# Nanobody mutations against 3-oxoadipate enol-lactonase 2

The binder, a 113-residue nanobody, covers a patch of helices and loops on bacterial 3-oxoadipate enol-lactonase 2. The surface is rich in aspartates, with arginines, small polar residues and a few hydrophobic side chains among them. All structures here are computed, and every effect on binding is a judgment of a modelled interface rather than a measurement.

Target: MFYNAKEQLLEIQGMQMNYITFGKGTKPLILIQGLSTRSIKGAAFSLAYMYRIFAKDYKIYMFDRREDISDNITVRDLAADIAMAMDTLMITNADVFGVSQGGMIAQYLAIDRPDLVNQLVLAVTLSKNNETVERTVNDWIQITEQNNMKKLITDMAEKMYSDIYVKRYKPFMSLLTVFQKPKNVPKFIVLAKACLSCKAYDELDRIQCPVFVIGGMQDKVVSGSASLEISKKLGCEIFMYDNLGHATYEEAKDFNQRVYNFLQHK

Starting binder: QVQLVESGGGLVQPGRSLRLSCAASGYTISTYTMAWYRQAPGKQRELVASIYPTGNAFYADSVKGRFTISRDNGKNTVYLQMNSLKPEDTAVYYCNVISHKYWGQGTQVTVSS

Here is the predicted structure of the unmutated complex.
Amino acid sequence: MFYNAKEQLLEIQGMQMNYITFGKGTKPLILIQGLSTRSIKGAAFSLAYMYRIFAKDYKIYMFDRREDISDNITVRDLAADIAMAMDTLMITNADVFGVSQGGMIAQYLAIDRPDLVNQLVLAVTLSKNNETVERTVNDWIQITEQNNMKKLITDMAEKMYSDIYVKRYKPFMSLLTVFQKPKNVPKFIVLAKACLSCKAYDELDRIQCPVFVIGGMQDKVVSGSASLEISKKLGCEIFMYDNLGHATYEEAKDFNQRVYNFLQHK
Amino acid sequence: QVQLVESGGGLVQPGRSLRLSCAASGYTISTYTMAWYRQAPGKQRELVASIYPTGNAFYADSVKGRFTISRDNGKNTVYLQMNSLKPEDTAVYYCNVISHKYWGQGTQVTVSS
């Protein structure tokens, strides 16, 4: 099918994780998504299209969050789940590309299991809590608890995307809410709270692999300064879009090319 | 050689408590998610509880509120505190790294009334 895209279920003795594989290459690339209102199930073709630049050189793995999660799960726990999935599938020394919450997870994966991570891309993420993420995520939790799904999807769009993008899709917000609202509200709230659990900053020196930080200066979800903070601590390569925010990985046409160039040492 | 040795089982009356231990040797468990499983006669092995390296835990609905999983990474050991035991808790209990397929002897727990 499209880039050999397949939806699969990983079962590890009482634990289940959905995942998508695609690509025709031999090198493993782990893509870790940010906080999502929906499972990756049914998204194989759209995700394969979005990340198609990697498909020639890589076999790409996109793991969902674990089906059953603990009420107090942290991003470090979620990284242990990715490591468990990689161990089960016998994946080692992979390139890892984490977005937002997925970037927090990817940091802990590289810190706790350096044997699994060859190169690390940290997109629109943070390494420690700050006022911006705390305010934004707590607002989303409160709106979700009030069952105001149109307000939730609207606020997420306004915080994540540029004004031009939001203006284009604003007339369709009622329709978008039907397709984008959380289906498992308790799980969404638990995962949203996990965004506030990242304390990787003081352990970043344990990362042994090359790192690329990429983000948007106008980020209203984690702040653009969070990317600068990671790069300064690691002394690693960074690229920042001056006029884009949290959703730069979707809005910037050259985003995936910049990531690809880093991973290929070009 | 990698070994996981379960201990602390026994015969107890309903409502009593037991504490199971799982000592690991041959490798360090500190970065792995560890779990307790049980297998009753004629039934499939089932997950009872698991614990992340951070100490965060997950419990099967049938034991939630009665059982507590814990770990001591310094001693390379995992524990299962089982309170308010019921006859339906009767089983062989096993510990393991959640992703591993090799099993130890287990430890028998029998709750008799």

Numbering is sequential along each chain, with no antibody scheme applied. At the start, the binder's CDR2 lies against the target's R66 to D81 stretch, while CDR3 and the framework meet target M84, Q13 and G14. Each mutant is made from, and compared with, the best design so far, called the incumbent. All mutations are in the binder.

Mutant 1. Predicted binding after N56L/I98L/S99N deteriorates. In CDR2, N56 hydrogen-bonds to target D77 and the backbone of N72; leucine can do neither and rests against S70 and I73 instead. In CDR3, L98 keeps the contact with target M84, and N99 leans on D87. Binder F58 and W103 also lose their contacts. The missing hydrogen bonds are a plausible cause, though the three mutations cannot be separated.

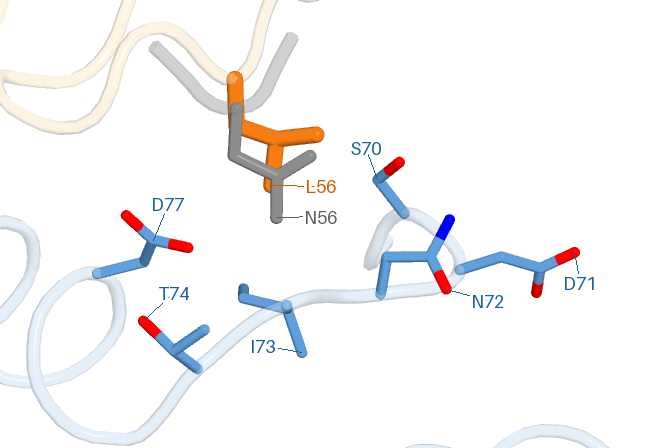
N56L near target S70, N72, I73 and D77, with the old side chain gray, the new one orange and target residues blue. Dashes in these pictures mark polar contacts in a single prediction; the discussion ignores those that don't recur across predictions.

Mutant 2. Y32S versus the incumbent: predicted to be about equivalent. This CDR1 tyrosine only grazes target D87 and R113, and serine makes no lasting contact. The ring seems to contribute little at this stage. The incumbent stays.

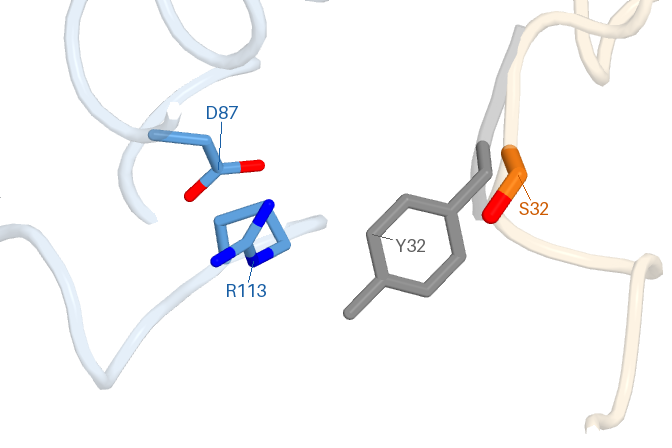
Y32S with target D87 and R113.

Mutant 3. With T54A, the binder is expected to bind far less avidly. T54 in CDR2 lies against target R76 and D77 and hydrogen-bonds to D77. Alanine has no hydroxyl to offer the carboxylate, and the model can no longer place the binder reliably. This small polar contact appears to be an anchor.

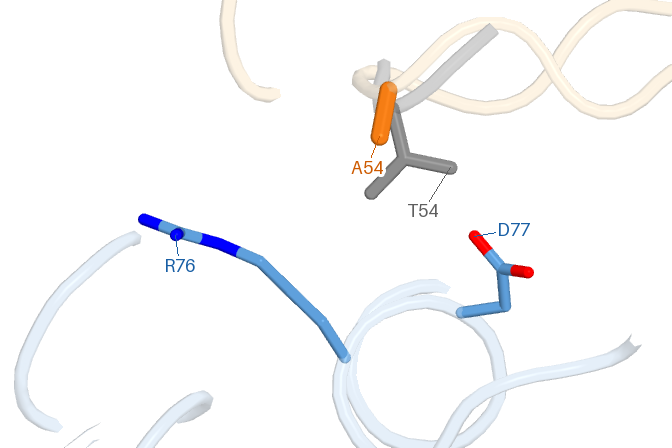
T54A with target R76 and D77.

Mutant 4. For the I98A mutant, predicted binding improves. Alanine keeps the isoleucine's contact with target M84 and also meets Q13. Elsewhere, binder T31 gains a hydrogen bond to the backbone of target D112, while W103 leaves Q13. A smaller side chain may let the binder settle more comfortably on this surface. I98A is carried forward.

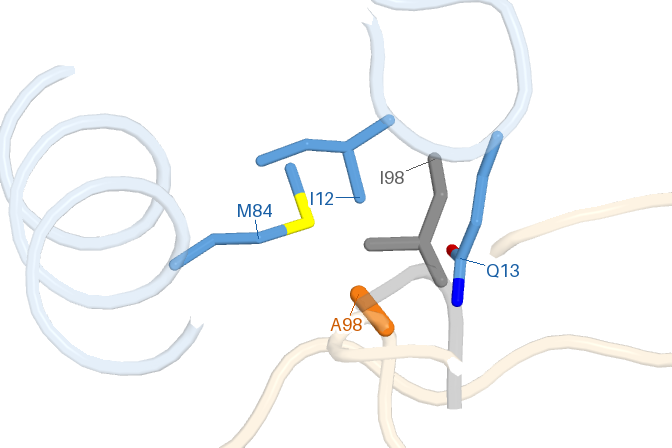
I98A with target I12, Q13 and M84.

Mutant 5. The T33N mutant shows roughly unchanged binding in the model. In CDR1, threonine only brushes target A80, whereas asparagine rests on M84. That added contact brings no evident benefit, and the incumbent stays.

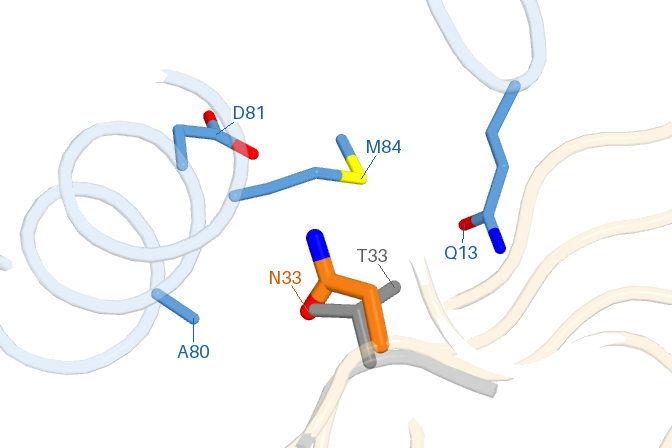
T33N with target A80, D81 and M84.

Mutant 6. Computed binding after Y52R deteriorates sharply. Y52 in CDR2 hydrogen-bonds to both target R66 and D81 and lies against D77 and A80. Arginine forms a salt bridge with D81 but brings its positive charge close to R66, and binder N56 loses its hydrogen bond to D77. A new contact between binder T33 and target M84 does not compensate. The site probably suits a neutral hydroxyl that can bond to both charges.

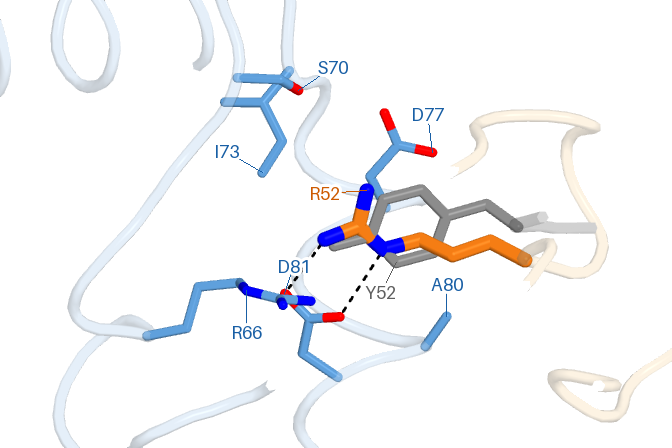
Y52R with target R66, D77, A80 and D81.

Mutant 7. Y32F/N56D/A98G versus the incumbent: predicted to be far weaker. In the incumbent, Y32 touches target R113, N56 bonds to D77, and A98 meets Q13 and M84. The mutant has no dependable modelled placement, so its contacts are unknown. An aspartate facing D77 would be expected to repel it, but the other two mutations may share the blame.

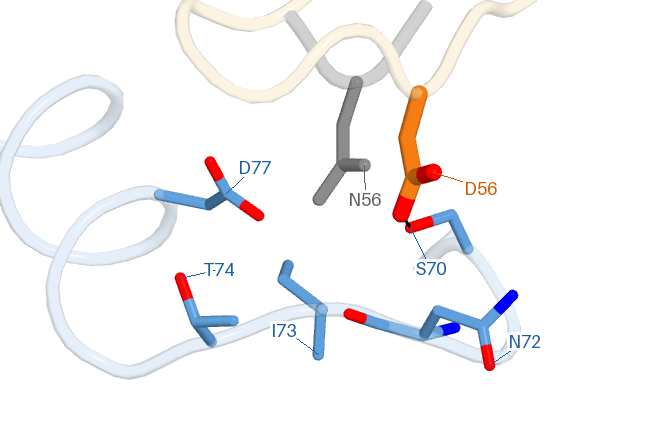
N56D with target S70, N72 and D77.

Mutant 8. With T33N/F58Y/H100F, the binder is predicted to bind more avidly. N33 touches target A80 and M84 and hydrogen-bonds to D81. In CDR2, Y58 keeps the phenylalanine's contacts with target R66 and S70, adds I69, and hydrogen-bonds to the S70 backbone. In CDR3, H100 only skimmed Q13, and F100 has no steady partner. Binder T31 loses its bond to D112. Since T33N alone changed little, the new tyrosine hydroxyl is an attractive explanation, but no mutant isolates it. All three mutations are carried forward.

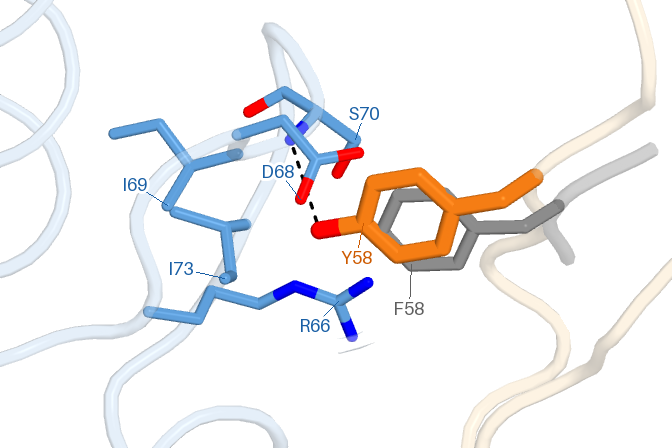
F58Y with target R66, I69 and S70.

Mutant 9. For the N56K mutant, predicted binding deteriorates. Lysine might seem a natural partner for target D77, yet it only rests against N72, and both of the asparagine's hydrogen bonds disappear. Binder Y32 gains a bond to target R113, which is not enough. Fit apparently matters more here than complementary charge.

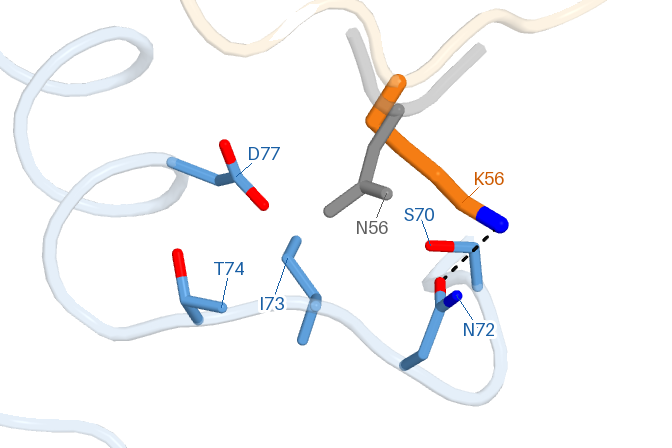
N56K with target N72 and D77.

Mutant 10. The I29F mutant shows improved binding in the model. Neither side chain at this CDR1 position makes steady contact with the target. Binder Y32 gains a hydrogen bond to target R113, while N33 loses its bond to D81 and P53 leaves A80. The contacts do not clearly explain the gain, which may come indirectly from the shape of the loop. I29F is carried forward.

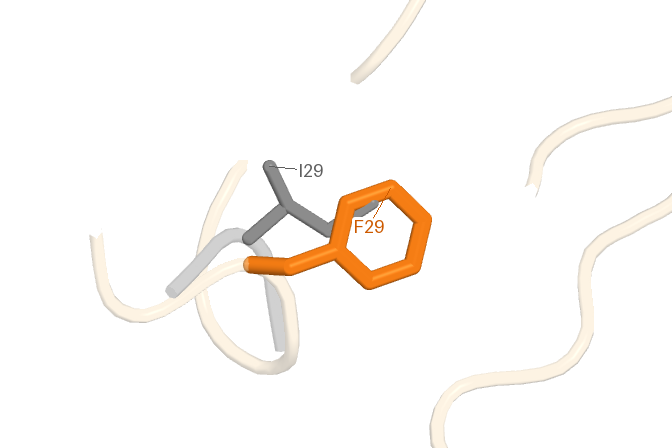
I29F, with no target residue near enough to be drawn.

Mutant 11. Predicted binding after N56S deteriorates sharply. The incumbent's N56 hydrogen-bonds to target D77 and to both the side chain and backbone of N72. Serine is polar but seemingly too short, making only glancing contact with S70, N72 and D77. New contacts from binder P53 to target A80, and from Y58 to D68, do not make up for it.

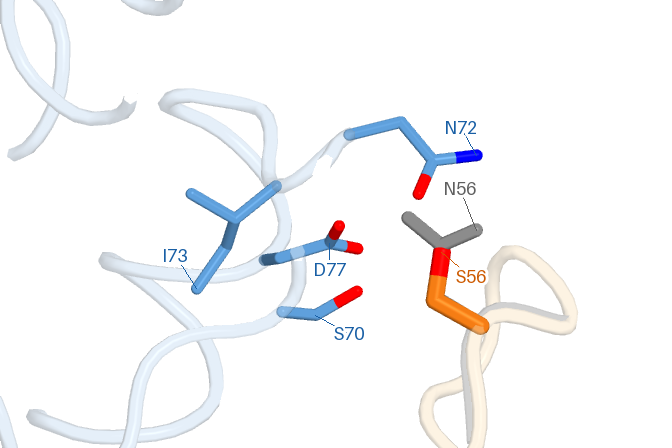
N56S with target S70, N72 and D77.

Mutant 12. T31D versus the incumbent: predicted to be far weaker. T31 in CDR1 rests on target D112. Aspartate touches R113 but sits close to the like charge of D112, and that repulsion probably outweighs any attraction to the arginine.

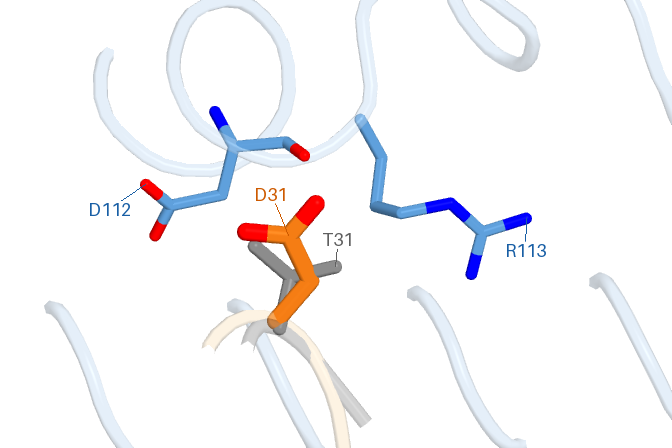
T31D with target D112 and R113.

Mutant 13. With Y52N/Y58W/S99R, the binder is expected to bind far less avidly. The mutations replace three hydrogen-bonding residues: Y52 at target R66 and D81, Y58 at the S70 backbone, and S99 at D87. The model finds no trustworthy arrangement for the complex, and the loss cannot be assigned to any one mutation.

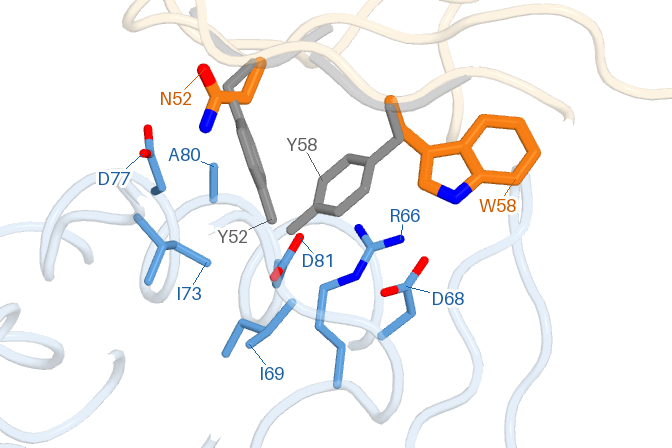
Y58W and Y52N laid onto the incumbent's pose, with target R66, I69, D77 and D81.

Mutant 14. For the Y58L/A98G/F100S mutant, predicted binding deteriorates. L58 keeps contact with target S70 but gives up the hydrogen bond and the contacts with R66 and I69. G98 trades the alanine's contacts with Q13 and M84 for a backbone hydrogen bond to Q13, and S100 just grazes I12. Binder Y37, Y52 and S99 each lose an interaction too. The interface seems to loosen in several places at once.

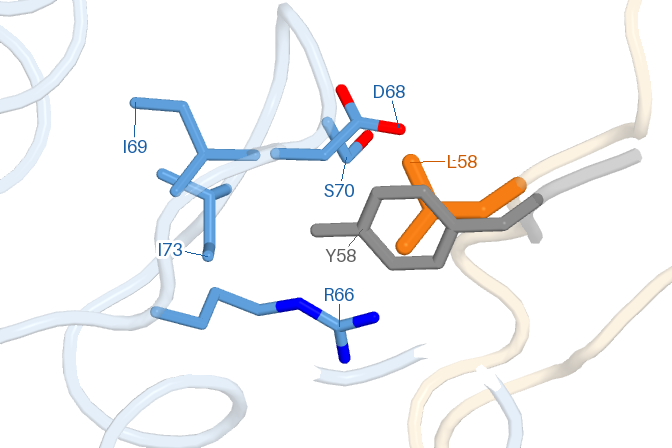
Y58L with target R66, I69 and S70.

Mutant 15. The A35L/Y52A/Y58W mutant shows greatly reduced binding in the model. A35 in CDR1 sits against target Q13, where leucine adds bulk. Alanine removes the Y52 ring and its bonds to R66 and D81, and tryptophan replaces the Y58 that bonds to S70. No reliable placement emerges. The result fits the other losses at position 52, without isolating that mutation.

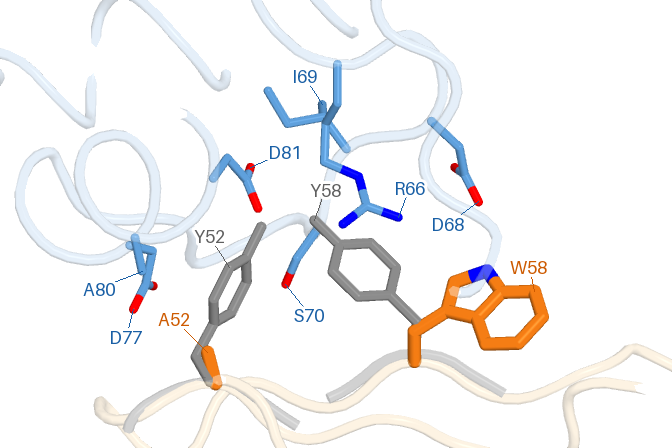
Y52A and Y58W laid onto the incumbent's pose, with target R66, S70, D77 and D81.

The best design overall is mutant 10, which carries I29F/T33N/F58Y/I98A/H100F relative to the start. It is predicted to bind far better than the starting binder, and its interface is modelled with confidence.

Final binder: QVQLVESGGGLVQPGRSLRLSCAASGYTFSTYNMAWYRQAPGKQRELVASIYPTGNAYYADSVKGRFTISRDNGKNTVYLQMNSLKPEDTAVYYCNVASFKYWGQGTQVTVSS

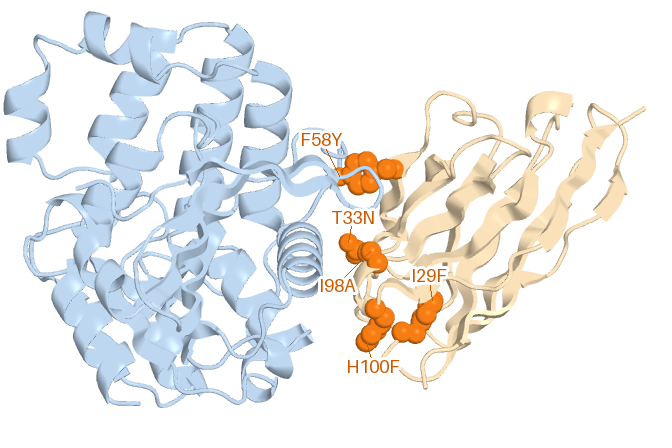
The final complex, with the target pale blue, the binder pale orange and side chains that differ from the start as orange spheres.

The predictions favor neutral, well-fitted hydrogen-bonding side chains in CDR2: Y52 between target R66 and D81, T54 on D77, and N56 spanning N72 and D77. They also favor alanine over isoleucine at binder position 98, against target Q13 and M84, and phenylalanine at 29, away from the interface. Y58 suits the target's R66 to S70 loop, though its evidence comes only from combined mutations. At the edges, the final model bonds binder Y32 to target R113, N96 to Q13 and S99 to D87.

The changes to avoid, by these predictions, are removing the hydroxyl at binder position 54, replacing the asparagine at 56, and placing like charges together, as with arginine at 52 beside target R66 or aspartate at 31 beside target D112.